Antibody substitutions against a DUF4286 protein

The target was a DUF4286 domain-containing protein from Bacteroidota: MIIYNVTVKVESDIADEWVSWMKKEHMPDLMTTGLFTDSRLCRLLEQDELEGRTYVAQYFCNSIDDYNRYISDHAQGMRDKGFARFGNKFIAFRTIMEIE

The starting antibody Fv (each chain numbered sequentially, with heavy and light residues marked H: and L: and target residues unprefixed) was: VH: DVQLQESGPSLVKPSQTLSLTCSVTGDSVRIHFWSWIRKFPGNRLEYMGYVLSKRVTFYNPSLKSRISITRDTSKNQYYLDLNSVTTEDTATYYCANDQLSYWGQGTLVTVSA VL: DIVLTQSPATLSVTPGNSVSLSCRASQSVLDELHWYQQKSHESPRLLIKFASTLESGIPSRFSGSGSGTDFTLSINSVETEDFGMYFCQQGFMLPLTFGGGTKLEIK

Here is the predicted structure of the unmutated complex.
Amino acid sequence: MIIYNVTVKVESDIADEWVSWMKKEHMPDLMTTGLFTDSRLCRLLEQDELEGRTYVAQYFCNSIDDYNRYISDHAQGMRDKGFARFGNKFIAFRTIMEIE
Amino acid sequence: DVQLQESGPSLVKPSQTLSLTCSVTGDSVRIHFWSWIRKFPGNRLEYMGYVLSKRVTFYNPSLKSRISITRDTSKNQYYLDLNSVTTEDTATYYCANDQLSYWGQGTLVTVSA
Amino acid sequence: DIVLTQSPATLSVTPGNSVSLSCRASQSVLDELHWYQQKSHESPRLLIKFASTLESGIPSRFSGSGSGTDFTLSINSVETEDFGMYFCQQGFMLPLTFGGGTKLEIK
Repeated sequence: MIIYNVTVKVESDIADEWVSWMKKEHMPDLMTTGLFTDSRLCRLLEQDELEGRTYVAQYFCNSIDDYNRYISDHAQGMRDKGFARFGNKFIAFRTIMEIE
Repeated sequence: DVQLQESGPSLVKPSQTLSLTCSVTGDSVRIHFWSWIRKFPGNRLEYMGYVLSKRVTFYNPSLKSRISITRDTSKNQYYLDLNSVTTEDTATYYCANDQLSYWGQGTLVTVSA
Repeated sequence: DIVLTQSPATLSVTPGNSVSLSCRASQSVLDELHWYQQKSHESPRLLIKFASTLESGIPSRFSGSGSGTDFTLSINSVETEDFGMYFCQQGFMLPLTFGGGTKLEIK
């Protein structure tokens, strides 16, 4: 089981809109690809939120091949949608993890 | 505009801790992952890690047992501590913003007996 | 780690001619590939972000192209101030990584 893990810092003034967009549009769009079996969105607690909020989005795949297909076929379009909507008011770092 | 400047010793003995400060000036950036990068002799660049907050950091696995990156928001500074240095840690050290679009001037640190 | 392989290692060019520098990633980085110039005794200078977006203040003779694993930096009509090192950097996956560099030198 593979987790595509995305850590996102989001400016405070767009954070509520960003969370709503993630839950109602973006994460469902990723799930519709058929390459992920589950997803979750978490807010990191105990953070200095003066300059923004920190969230973690996790997408679960059955295999590294499904992850690689997502990256190859869908990821650019999904990232472009977020950039078109929110510009540079969020920044993301990605890690790929395997459930032991 | 964000401006960054490294400060600290230029010479450190083996087995000691290398400690550097990055002073940040300019308007508050909207998103703050503050990074350290080093350039070895021979032009190889290595991303060392970032600090977002006390509990949210990333350290390159090659360094994670020896590296600590911390931040003091009241001084608008962040710091690099690299423990147990060897001559292989001789490099020019840079601080940079999260997108690596603003870099400090760099500080050469030599590790020598 | 995502390995970035730059070629050629050294590129000799007469000012006024055009050149292309290659960067290849060991796996897809989407468009999150950035190009830097570094001259002697200076810090890296961002030229191109997100594969093809010119950074503010950078001359228009610089351009970038590519996506996924294969990226190109082009310099149209090289000027004497363009000589130095060029690095690609991927911003897609931690740890962030840099290519080994291409040295652009006068022919």

All structures and binding effects described here were computed, and however plausible, none was measured.

The first variant was H:I31H/H:V56F. In the starting design, H:I31 lay against K9 and I91, and H:V56 against Q47. Predicted affinity was higher, and the pair became the baseline for further substitutions. H:H31 made a backbone hydrogen bond with K9 and touched L50 and E51, while H:F56 rested on T7 and L44. Histidine may suit that polar loop and phenylalanine the leucine surface, but this variant could not separate their contributions.

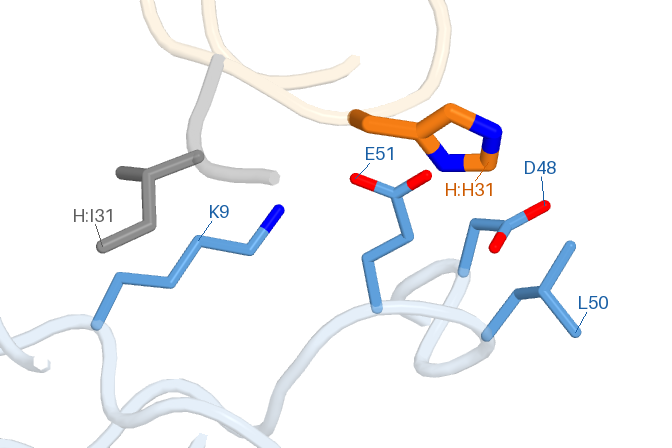
H:I31H near K9, D48, L50 and E51, with the old binder laid onto the new pose, the old side chain gray, the new one orange and target residues blue. In every panel, a dashed line is a polar contact in that particular model; the text follows the consensus of the predictions, so the two can differ.

L:L30K replaced a leucine that sat against the helical residues A75, Q76 and R79. It came out far behind the baseline in the prediction. No reliable pose emerged, so repulsion between the lysine and R79 was only a possible explanation.

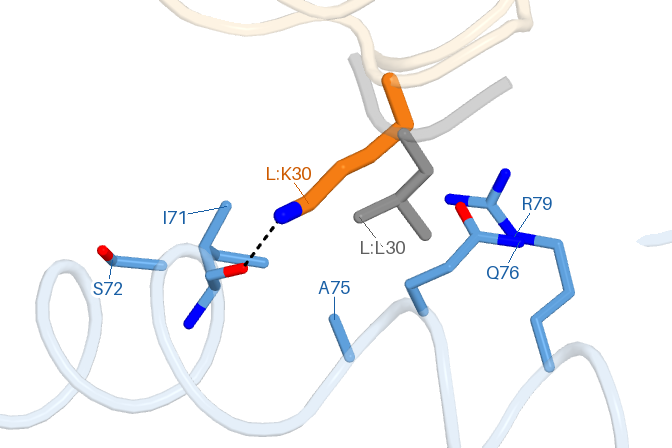
L:L30K beside A75, Q76 and R79.

L:L30D/L:L94R changed the same leucine along with L:L94, which touched F93 and T95 and shared a main-chain hydrogen bond with R94. Predicted affinity was much lower. The complex could not be modelled with confidence. Putting charges at nonpolar contacts may have been costly, though neither substitution could be blamed alone.

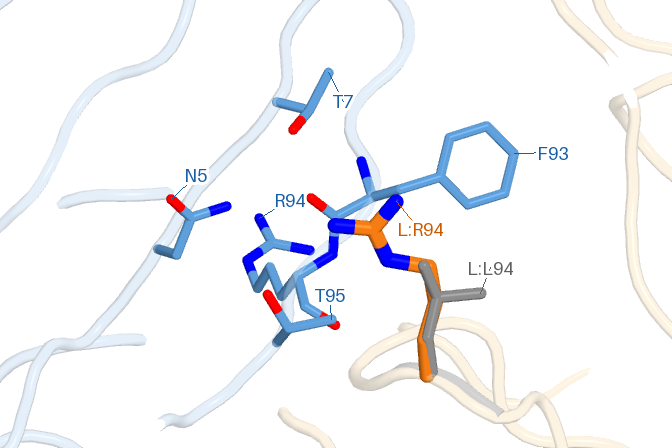
L:L94R near F93, R94 and T95, with the variant laid onto the earlier design's pose.

In L:F50L/L:F92Y, the first phenylalanine had leaned on R79 and the second on I71 and R94. The pair was predicted to weaken binding. L:Y92 kept the same partners, whereas L:L50 only grazed R79. Losing a flat ring against the arginine was a plausible cause, but the added tyrosine hydroxyl could also have mattered.

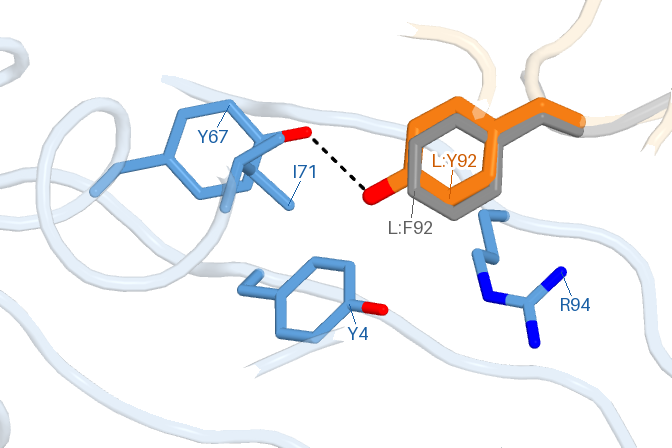
L:F92Y among Y4, Y67, I71 and R94.

H:F56L exchanged the ring lying on T7 and L44 for a branched side chain. This variant came out behind in the prediction. Leucine reached L44 but not T7; elsewhere, H:R55 gained contact with E46 and H:H31 lost L50. The smaller side chain probably covered too little of the patch.

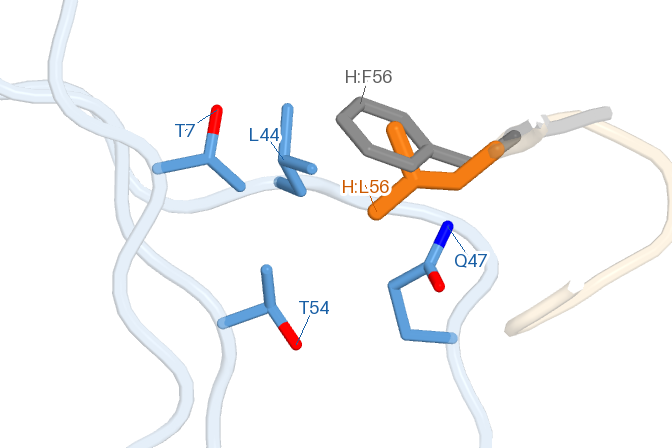
H:F56L with T7, L44, Q47 and T54.

H:F56D put an acid at that same contact with T7 and L44. Predicted affinity was lower. Aspartate also kept only L44, and new contacts of H:R55 with E46 and L:L96 with F93 did not compensate. That both a nonpolar and a charged replacement lost T7 suggested that the ring's reach mattered.

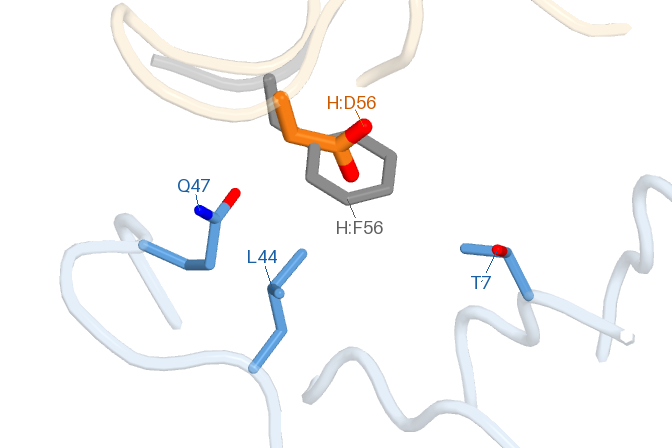
H:F56D with T7, L44 and Q47.

H:F33M altered a phenylalanine nestled against K9, I91 and F93. It was predicted to weaken binding. Methionine retained only F93, although H:Q99 now settled against I91. A flexible chain seemed less able than a broad ring to span these strand residues.

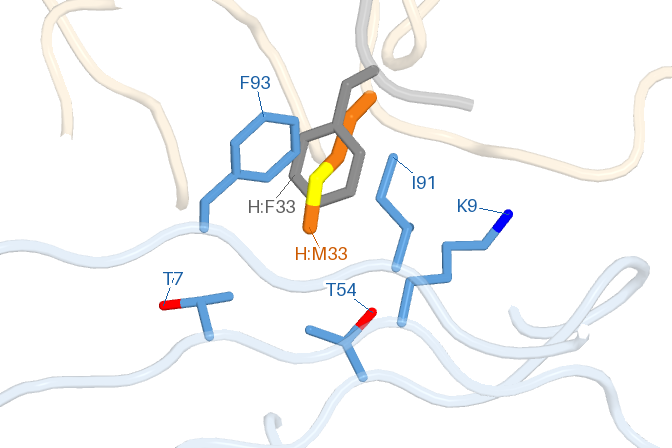
H:F33M facing K9, I91 and F93.

Next, H:R30Y replaced an arginine that lay along D48 and formed a salt bridge with it. In the prediction it fell behind the baseline. Tyrosine still touched D48 and hydrogen-bonded to it, but a neutral group was probably a poorer partner for the carboxylate than a positive charge.

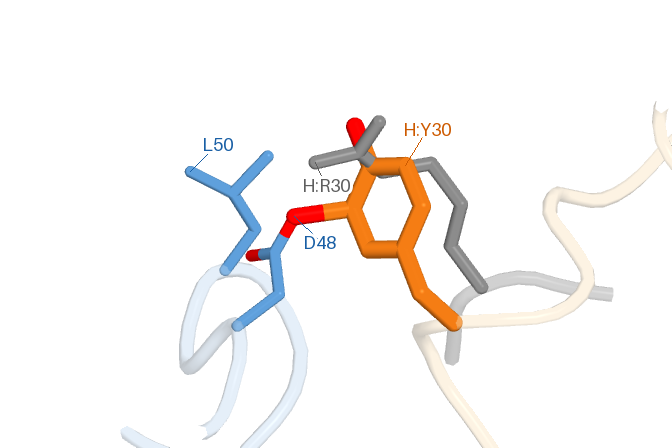
H:R30Y next to D48 and L50.

H:D98E lengthened an acidic side chain that touched I91. The substitution was predicted to strengthen binding and joined the baseline. Glutamate kept I91 and formed a salt bridge with K9, which also gained a hydrogen bond with H:H32. The extra methylene likely brought the charge within reach of the lysine.

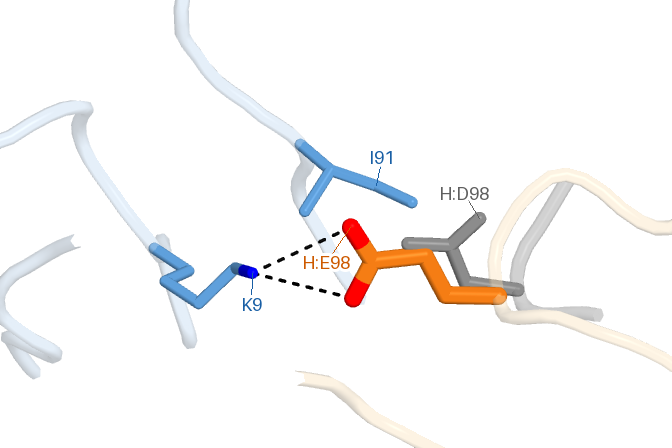
H:D98E with K9 and I91.

L:L30S shortened the leucine that, in this baseline, rested on A75 and Q76. Predicted affinity was lower. Serine touched Q76 and R79 but not A75, while L:S67 gained a hydrogen bond to Q76 and L:M93 lost I96. Together with the charged replacements, this suggested that the helix face prefers a nonpolar partner.

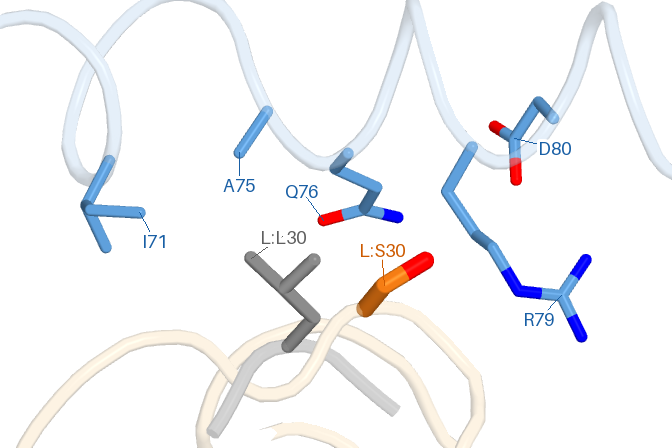
L:L30S alongside A75, Q76 and R79.

H:R30F/L:S28T changed the arginine paired with D48 and a serine that only brushed I71. The variant came out behind in the prediction. H:F30 lay against D48 without a salt bridge, and L:T28 remained marginal to the interface. Lost charge was the likelier cause, as with tyrosine, though the substitutions were not tested separately.

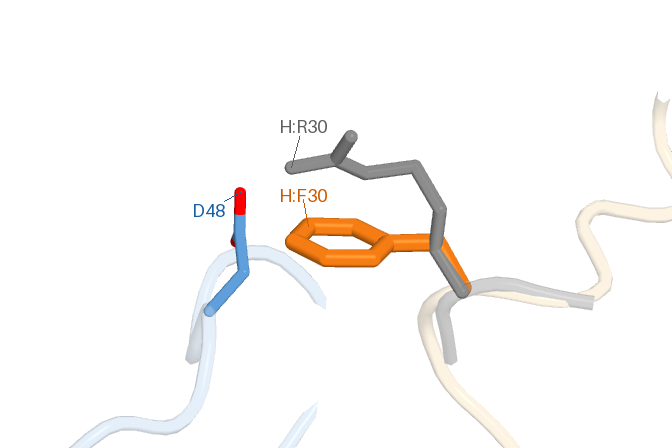
H:R30F beside D48.

H:Y50R/H:S53I replaced a tyrosine resting on F93 and a serine hydrogen-bonded to Q47. Together they were predicted to weaken binding greatly. There was no trustworthy pose to explain why; losing the aromatic contact, the serine hydroxyl or both might have been responsible.

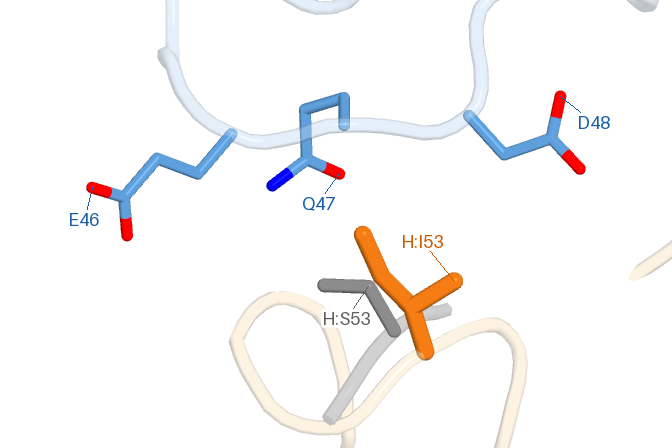
H:S53I near E46, Q47 and D48.

L:L94Y enlarged the leucine that contacted F93 and T95 and paired its backbone with that of R94. Predicted affinity was far lower. The binder could not be placed reliably, as in the variant carrying arginine here. Perhaps the close approach of the backbones left little room for a larger side chain.

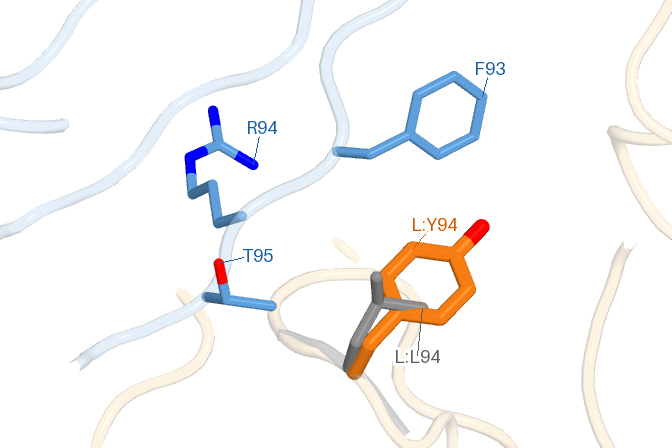
L:L94Y with F93, R94 and T95.

H:H31I restored the starting residue at a position where histidine now hydrogen-bonded to D48, touched L50 and E51, and made a backbone hydrogen bond with K9. The reversion came out far behind in the prediction. Isoleucine kept the K9 bond and the E51 contact but lost D48 and L50. This isolated the value of histidine in the current baseline, probably reflecting its fit to the acidic loop.

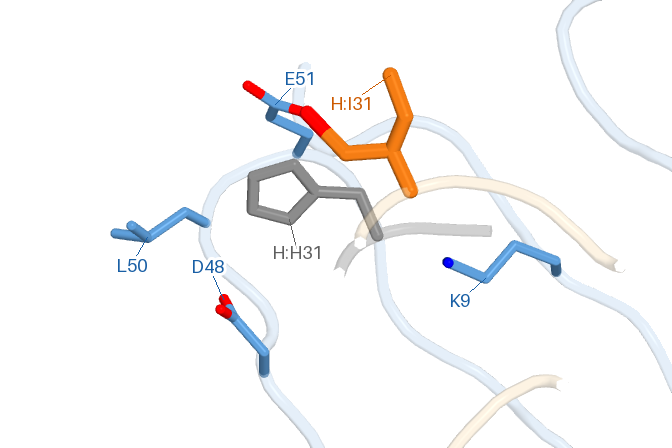
H:H31I among K9, D48, L50 and E51.

H:F33M was then tried in the baseline containing H:E98, where the ring still met K9, I91 and F93. Predicted affinity was much lower this time. Methionine again held only F93, and H:H31 lost its hydrogen bond to D48. The ring may therefore also have helped to position its own loop.

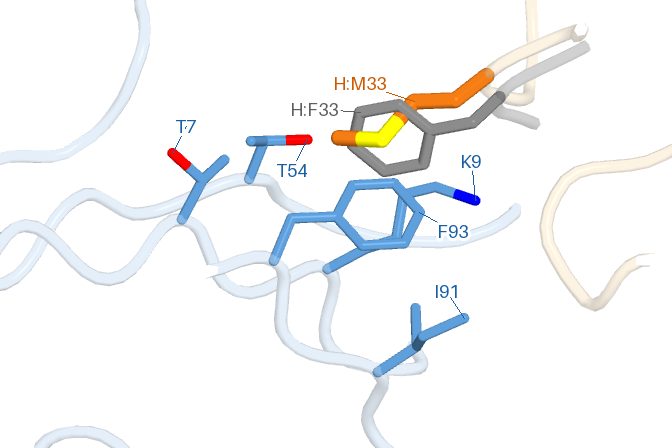
H:F33M with T7, K9, T54, I91 and F93.

H:Q99R replaced a glutamine that scarcely reached I91. It came out ahead in the prediction and was carried forward. Arginine lay against I91 and hydrogen-bonded to the backbone of N88 and F90. Its length and hydrogen-bond donors likely let it engage carbonyls that glutamine had left unused.

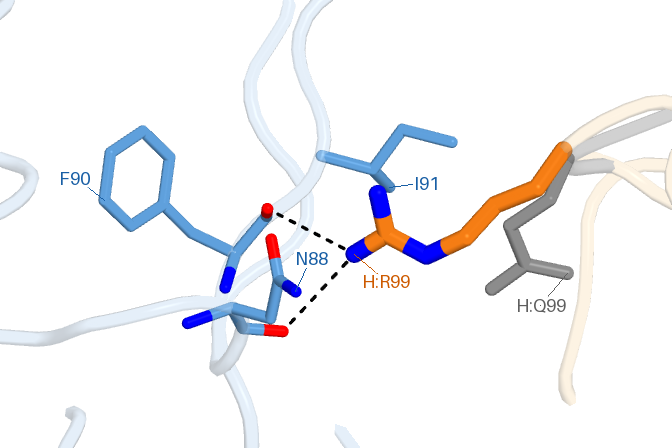
H:Q99R next to N88, F90 and I91.

L:F50W enlarged the ring that leaned on R79. Predicted affinity was essentially unchanged, and the baseline kept phenylalanine. Tryptophan made the same contact that leucine had largely lost, suggesting that an aromatic face was useful but extra area added little.

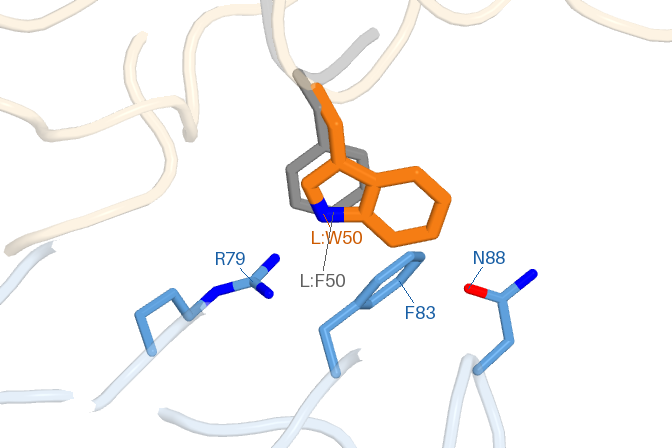
L:F50W near R79, F83 and N88.

The best design overall carried H:I31H/H:V56F/H:D98E/H:Q99R, and its predicted affinity was far higher than that of the starting design: VH: DVQLQESGPSLVKPSQTLSLTCSVTGDSVRHHFWSWIRKFPGNRLEYMGYVLSKRFTFYNPSLKSRISITRDTSKNQYYLDLNSVTTEDTATYYCANERLSYWGQGTLVTVSA VL: DIVLTQSPATLSVTPGNSVSLSCRASQSVLDELHWYQQKSHESPRLLIKFASTLESGIPSRFSGSGSGTDFTLSINSVETEDFGMYFCQQGFMLPLTFGGGTKLEIK

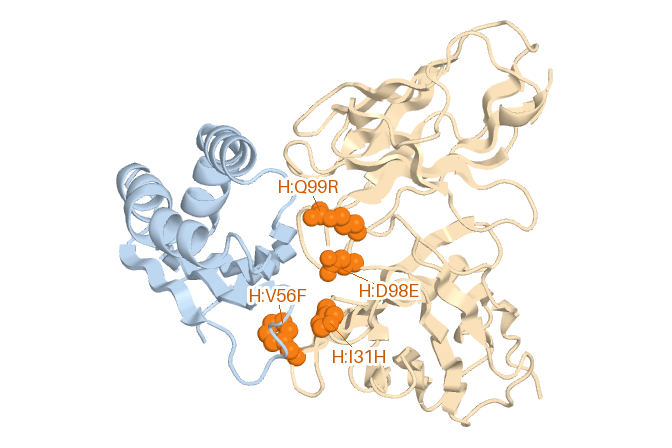
The whole final complex, with the target pale blue, the binder pale orange and side chains that differ from the start as orange spheres.

Against this target, the predictions favored heavy-chain polar residues with the reach and chemistry to meet specific partners: arginine at H:30 for D48, histidine at H:31 for the loop from D48 to E51, glutamate at H:98 for K9, and arginine at H:99 for the backbone of N88 and F90. They also favored phenylalanine at H:33, across K9, I91 and F93, and at H:56, across T7 and L44.

On the light chain, the predictions favored leucine at L:30 against the helix, leucine at L:94 against the strand, and probably an aromatic ring at L:50 over R79. The modelled salt bridges from L:D31 to R79 and from L:E32 to R79 and R94 persisted but were never tested. The changes to avoid, as far as the predictions went, were trading the rings at H:33 or H:56 for nonaromatic side chains, neutralizing H:30, returning H:31 to isoleucine, making L:30 polar or charged, enlarging L:94, and combining H:Y50R with H:S53I.